The target is a helix-turn-helix transcriptional regulator from Enterobacteriaceae, or possibly one domain of it. Its binding site combines a helical surface rich in positive charge with a neighbouring loop that presents a tyrosine and a proline.

Target sequence: MIVSDFMDEPELFALLGKKKTAVWRLRKDHGFPNPVLTYPSRYSRKAVMKWLEEGGVNRSNNLDICTIK

The starting design is a 93-residue minibinder: SPAIAAGLAAGKTLEEAKDDLVDNALNLHEEFMRNMQEYIASPSPALRRRLMRRNRELAREIRRLTREGIGREMYMEMKRNMERAMRAAEAAQ

Computed backbone of the complex, before any changes:
């Protein structure tokens, strides 16, 4: 089984259960990695998996002061 | 918005209809950019004419969708990318 260093959008959407808009919001609001190649967008598998391992959308909730309303 | 009204008539929530507009805008943007890459790889006058007509249509549609759902930040990113691609296409021909 060969696993590419890159994830295209169909694979990424299946992994996250998200669509293109949601991924754009993750990039802007939650530190999701930017594509490393574009048109079509391809993402670093390592960067995506690291983002998930670090807590995904919850990566910043250990900054208690920043999350107080 | 006719697109949001169509989504609501199809049973979507307002949020779902807005998200679908943004997805549509992102897909139109990607199609434009992929066509520009194809043109740059193999320029021809006929392809250039089609892309100019398509480019105007896509940009108009993206701007319309932006005003209805995707916000200024996303639109400006798309616009910058499309303008860069147009410059690259001029340089390639």
């Amino acid at each position: 089984m060969i696993v590419s260093d890159f994830m295209d959008e169909p694979e990424l959407f299946a992994l996250l259960g998200k669509k293109k808009t949601a991924v754009w919001r993750l990039r802007k609001d939650h530190g999701f990695p930017n594509p490393v190649l574009t048109y079509p967008s391809r993402y670093s598998r390592k960067a995506v998996m690291k983002w998930l391992e670090e807590g995904g959308v919850n990566r910043s909730n250990n900054l208690d002061i920043c999350t107080i309303k | 918005s006719p697109a949001i009204a169509a989504g609501l008539a199809a049973g979507k929530t307002l949020e779902e209809a807005k998200d679908d507009l943004v997805d549509n805008a992102l897909n139109l943007h990607e199609e434009f950019m992929r066509n520009m890459q194809e043109y740059i790889a193999s320029p021809s006058p006929a392809l250039r004419r089609r892309l100019m007509r398509r480019n105007r249509e896509l940009a108009r549609e993206i701007r319309r969708l932006t005003r209805e759902g995707i916000g200024r930040e996303m639109y400006m990113e798309m616009k910058r990318n499309m303008e860069r691609a147009m410059r690259a296409a001029e340089a390639a021909q």

All structures and binding effects described here are computed predictions, not experimental results.

The binder's second helix runs past target Arg25, Thr21 and Lys20 to the loop residues Tyr39 and Pro40, while its fourth helix meets target Trp24 and Lys28. Each step makes one mutation in the incumbent, the best design so far.

## Step 1: Asp19Trp

What does Asp19Trp do in the second helix? It underperforms in silico and is dropped. Aspartate makes a salt bridge with target Arg25 and a backbone hydrogen bond to target Thr21, whereas the tryptophan variant cannot be placed reliably. Lost charge or added bulk could be responsible.

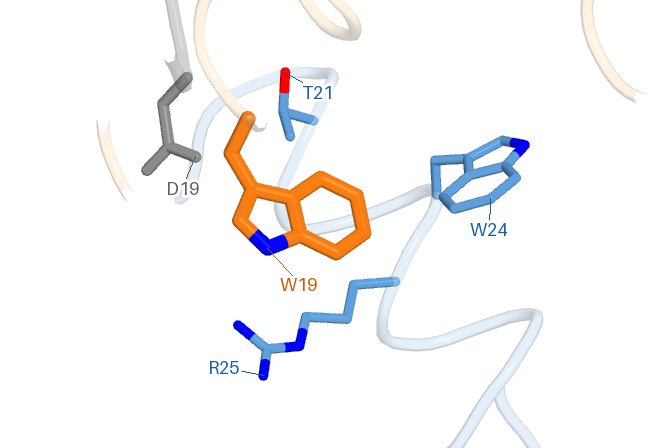
Asp19Trp near target Thr21, Trp24 and Arg25, with the old side chain gray, the new one orange and target residues blue. Each close-up shows one of several predicted models, with close polar atoms joined by dashes; the text goes by what most predictions agree on, which may be fewer bonds.

## Step 2: Asp23Leu

How does Asp23Leu fare, one turn along? It comes out behind the starting design in the prediction. Asp23 hydrogen-bonds to both the side chain and backbone of target Thr21. Leucine's side chain can form neither bond, which may be why no convincing complex emerges.

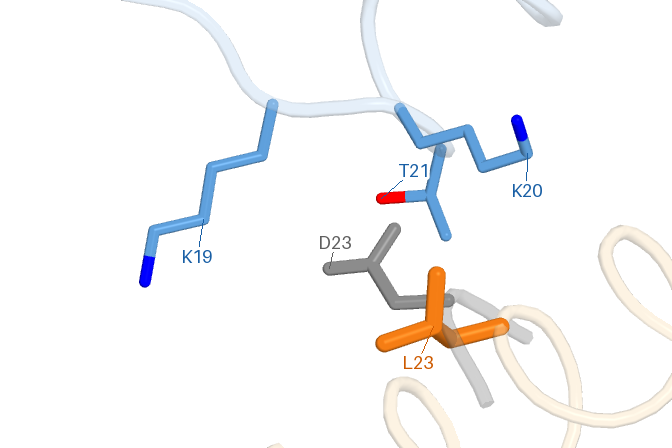
Asp23Leu beside target Lys19, Lys20 and Thr21.

## Step 3: Glu30Trp

And Glu30Trp, farther along this helix? It is predicted to be harmful and is discarded. Glutamate pairs with target Lys20 and rests against Pro40, though it lies near the target's like-charged Glu9. With tryptophan the binding mode becomes uncertain, suggesting that the salt bridge outweighs the repulsion.

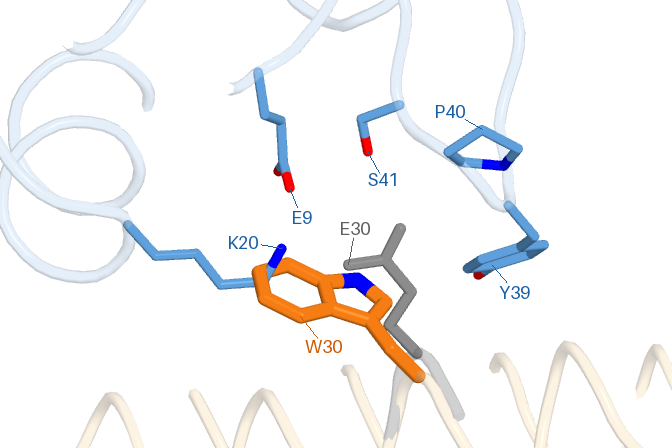
Glu30Trp laid onto the earlier design's pose, near target Glu9, Lys20 and Pro40.

## Step 4: Arg34Leu

What happens when Arg34Leu removes a charge from the second helix? The prediction is about level, so arginine stays. Both side chains lie against target Tyr39, and a new salt bridge between binder Asp23 and target Lys19 brings no evident advantage.

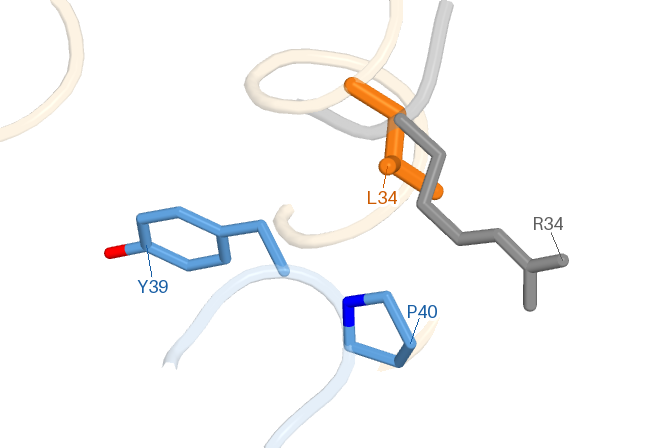
Arg34Leu beside target Tyr39 and Pro40.

## Step 5: Leu26Val

What comes of shortening a mid-helix side chain with Leu26Val? The variant is a poorer predicted binder and is set aside. Leucine leans on target Lys20, while the valine design has no dependable placement. Valine may lack the reach, and it is also less suited to helices.

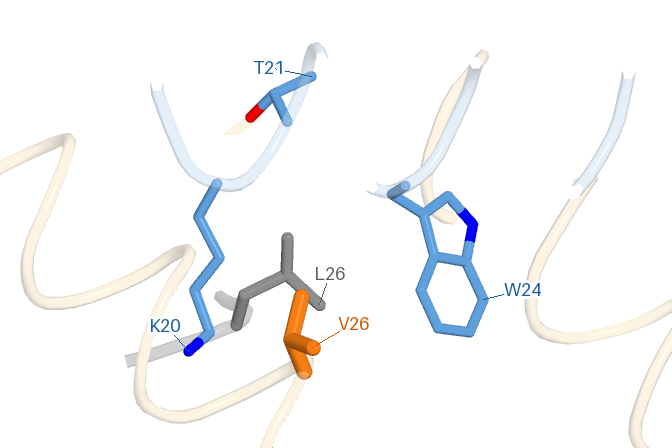
Leu26Val near target Lys20, Thr21 and Trp24.

## Step 6: Glu30Met

How does the flexible, neutral side chain of Glu30Met compare? This variant is expected to be a weaker binder, so glutamate remains. Its position on the target is unresolved. Methionine is close to glutamate in size, which points to the missing charge pair with target Lys20 as a likely cause.

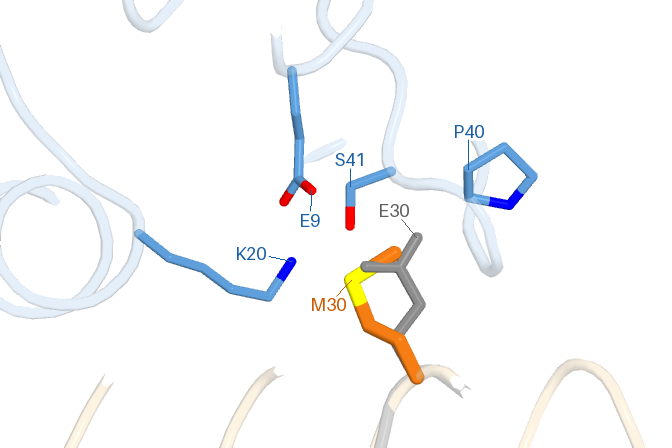
Glu30Met superimposed on the earlier design's pose, near target Glu9, Lys20 and Pro40.

## Step 7: Arg34Met

What about the same side chain a turn away, in Arg34Met? It outperforms the starting design in silico and becomes the incumbent. Methionine keeps arginine's contact with target Tyr39 and adds Pro40. Binder Asp23 and Gln37 also gain hydrogen bonds to the backbones of target Lys20 and Tyr39, respectively. Since leucine removes the charge without benefit, methionine's reach and flexibility probably matter.

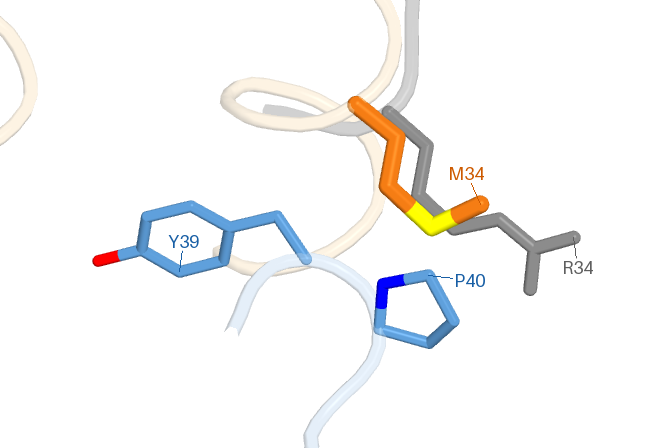
Arg34Met beside target Tyr39 and Pro40.

## Step 8: Asn27Glu

What does Asn27Glu, a new acid on the second helix, bring? It falls behind the incumbent in the prediction and is not kept. Both side chains only graze target Lys20. Meanwhile binder Asp23 loses its bond to that lysine's backbone and binder Leu26 loses touch with target Thr21, which may explain the decline.

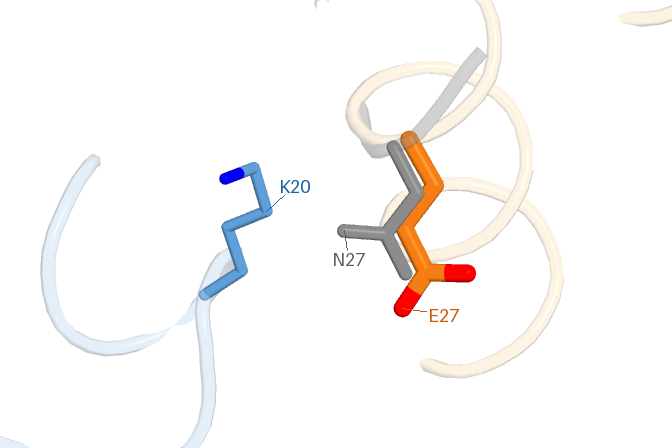
Asn27Glu beside target Lys20.

## Step 9: Glu30Lys

What if Glu30Lys reverses a charge? It is predicted to be very harmful and is rejected. In the incumbent, glutamate hydrogen-bonds to the backbone of target Ser41 besides contacting Lys20 and Pro40. The lysine variant yields no trustworthy arrangement. A positive charge might suit target Glu9, but would presumably repel target Lys20.

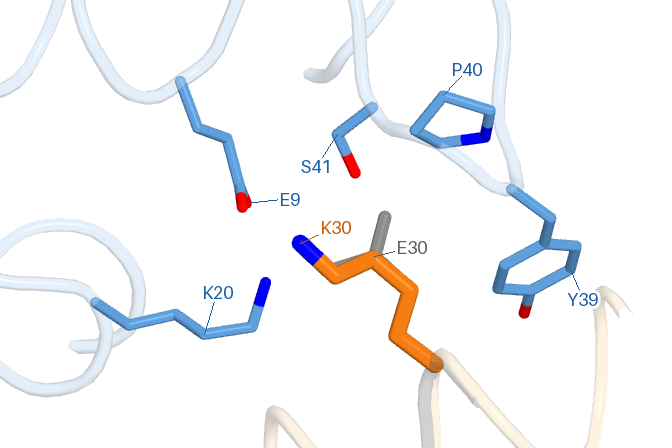
Glu30Lys laid onto the earlier design's pose, near target Glu9, Lys20 and Ser41.

## Step 10: Met74Phe

How does the fourth helix respond to Met74Phe? The variant underperforms in silico, so methionine stays. Phenylalanine retains the contact with target Trp24 and adds Thr21, but binder Leu26 loses target Thr21 and binder Glu73 loses target Trp24. The rigid ring may gain its place at its neighbours' expense.

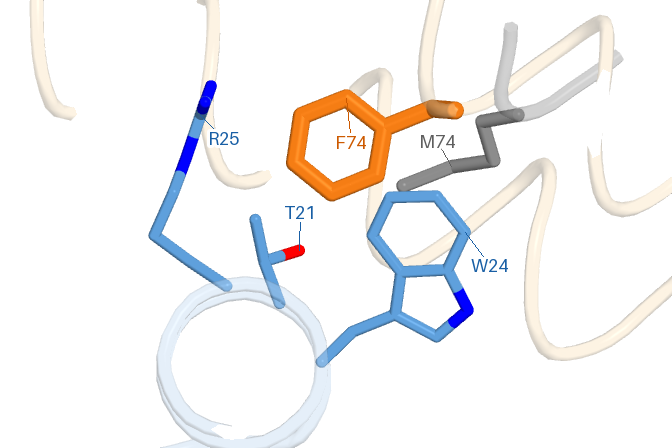
Met74Phe near target Thr21, Trp24 and Arg25.

## Step 11: Leu26Phe

What does a ring do on the second helix, in Leu26Phe? It makes a poorer predicted binder and is dropped. Leucine now touches target Lys20 and Thr21, whereas phenylalanine leaves the docking in doubt. Together with valine, this suggests a space that is particular about shape.

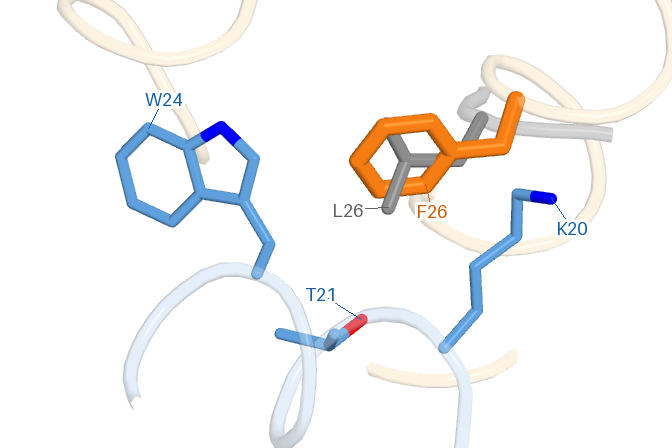
Leu26Phe near target Lys20, Thr21 and Trp24.

## Step 12: Val22Thr

What follows when Val22Thr swaps a methyl for a hydroxyl on the second helix? It comes out far ahead in the prediction and takes over as incumbent. Threonine preserves valine's packing against target Thr21 and adds a hydrogen bond to it. Gaining a polar partner with almost no change in shape plausibly explains the result. Elsewhere, binder Asn27 settles against target Lys20, while binder Asp23 loses its bond to that lysine's backbone and binder Leu26 parts from target Thr21.

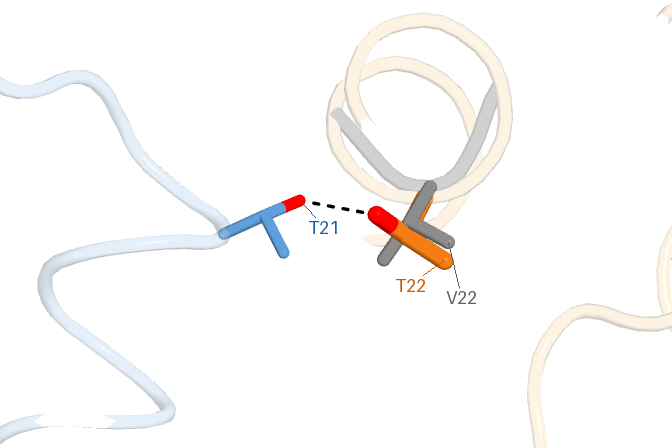
Val22Thr beside target Thr21.

## Step 13: Ile70Gly

What is the effect of Ile70Gly, in a binder loop? It is predicted to be helpful and is carried forward. Neither residue holds a steady contact with the target. Binder Met74 gains packing against target Thr21, while binder Asp19 and Gln37 lose backbone-mediated hydrogen bonds with target Thr21 and Tyr39. These contacts do not explain the gain, though glycine might let the fourth helix resettle.

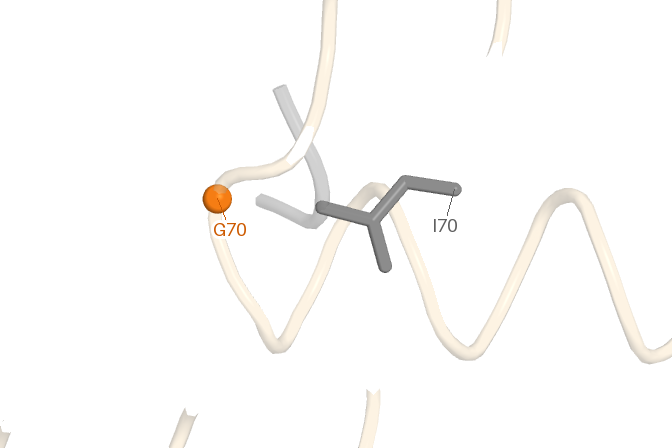
Ile70Gly, with no target residue close enough to be drawn.

## Step 14: Glu30Trp

How does Glu30Trp behave in this newer background? The variant is expected to be a much weaker binder, and glutamate is retained. Tryptophan touches only target Tyr39, whereas glutamate also engages target Lys20, Pro40 and the Ser41 backbone. Aromatic packing apparently cannot replace that network.

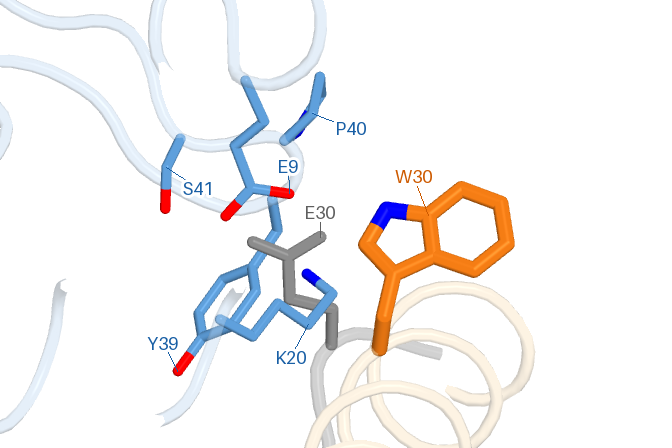
Glu30Trp among target Glu9, Lys20, Tyr39, Pro40 and Ser41.

## Step 15: Asn81Tyr

What about Asn81Tyr on the fourth helix? It roughly ties in silico, leaving the incumbent in place. Asparagine by now only brushes target Tyr39, and tyrosine does no more despite its size.

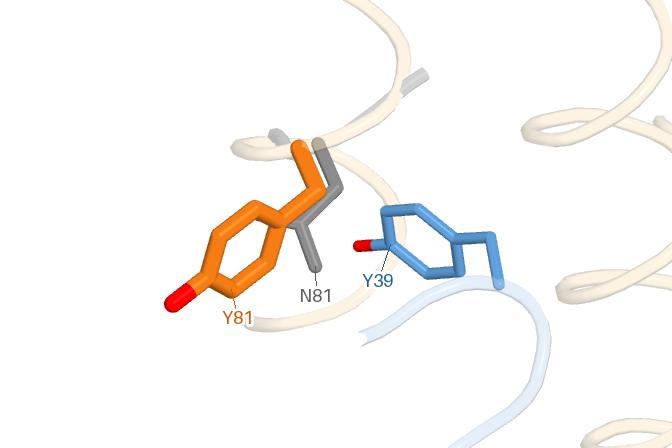
Asn81Tyr near target Tyr39.

## Step 16: Asn27Asp

How does Asn27Asp, which adds charge without length, turn out? It is predicted to be harmless but no better, and is not adopted. Aspartate keeps the packing against target Lys20 and adds a salt bridge to it, yet also sits near target Glu9. Attraction and repulsion may cancel.

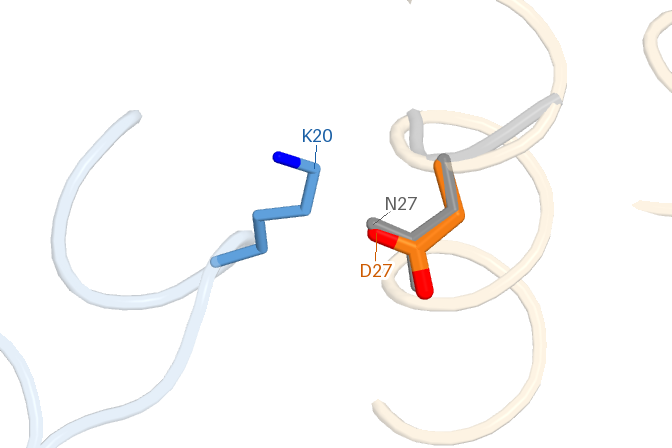
Asn27Asp beside target Lys20.

## Step 17: Leu26Met

What does the unbranched chain of Leu26Met do? Predicted binding is about the same, so leucine stays. Methionine keeps the contact with target Lys20 and reaches Trp24, while binder Glu73 gains a salt bridge with target Lys28. Flexibility may let it fit where valine and phenylalanine struggle.

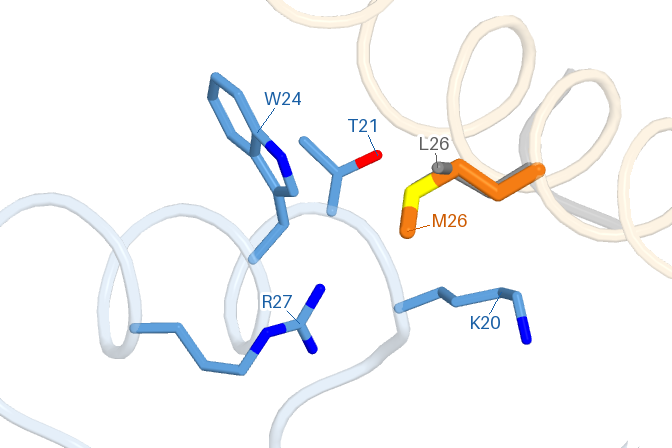
Leu26Met near target Lys20, Thr21, Trp24 and Arg27.

## Step 18: Glu73Leu

And Glu73Leu, on the fourth helix? It finishes about even in the prediction and is not kept. Glutamate lies against target Trp24, which leucine merely skims, so this contact seems to contribute little.

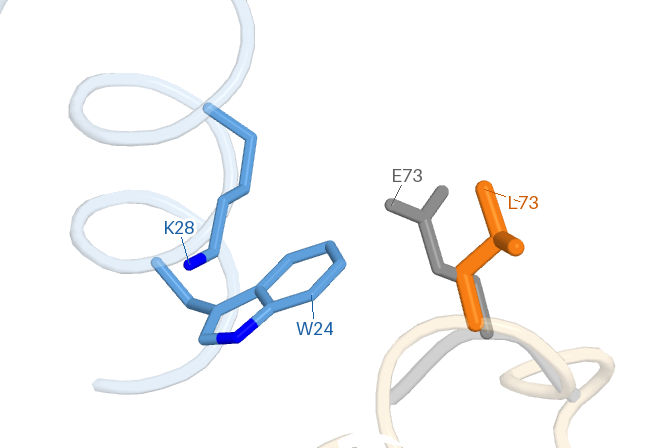
Glu73Leu near target Trp24 and Lys28.

## Step 19: Gln37Ile

What does Gln37Ile change, late in the second helix? Expected binding hardly moves, and the incumbent stands. Isoleucine rests against target Tyr39 where glutamine scarcely reaches it, but extra packing at this edge appears to add little.

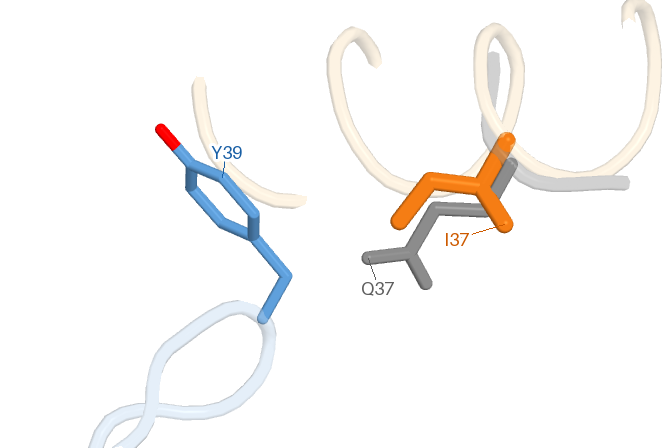
Gln37Ile beside target Tyr39.

## The resulting design

The best design carries Val22Thr+Arg34Met+Ile70Gly and is a far better predicted binder than the start, with a confidently modelled interface.

Its sequence is: SPAIAAGLAAGKTLEEAKDDLTDNALNLHEEFMMNMQEYIASPSPALRRRLMRRNRELAREIRRLTREGGGREMYMEMKRNMERAMRAAEAAQ

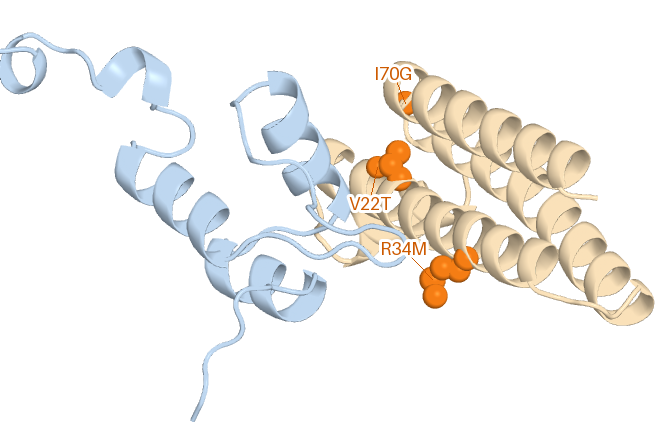
The whole final complex, with the target pale blue, the binder pale orange and side chains that differ from the start as orange spheres.

## What this target wants

The predictions favor a second helix that meets the target's helical surface with polar groups. Binder Asp19 pairs with target Arg25, Thr22 and Asp23 hydrogen-bond to target Thr21, and Glu30 links target Lys20 to the loop. Binder Glu15 and Asp20 add salt bridges to target Arg25 and Lys19, though neither is tested by mutation.

For packing, they favor leucine or methionine at binder position 26 and methionine at 34, which joins binder His29 and Met33 around target Tyr39. On the fourth helix, Met74 covers target Trp24 and Thr21 while Glu77 pairs with target Lys28, and glycine is preferred to isoleucine at loop position 70.

The predictions argue against hydrophobic replacements for the binder's acids at 19, 23 and 30, and strongly against lysine at 30. They also disfavor valine at 26, phenylalanine at 26 or 74, and glutamate at 27. The mutations tried at 37, 73 and 81 make little predicted difference.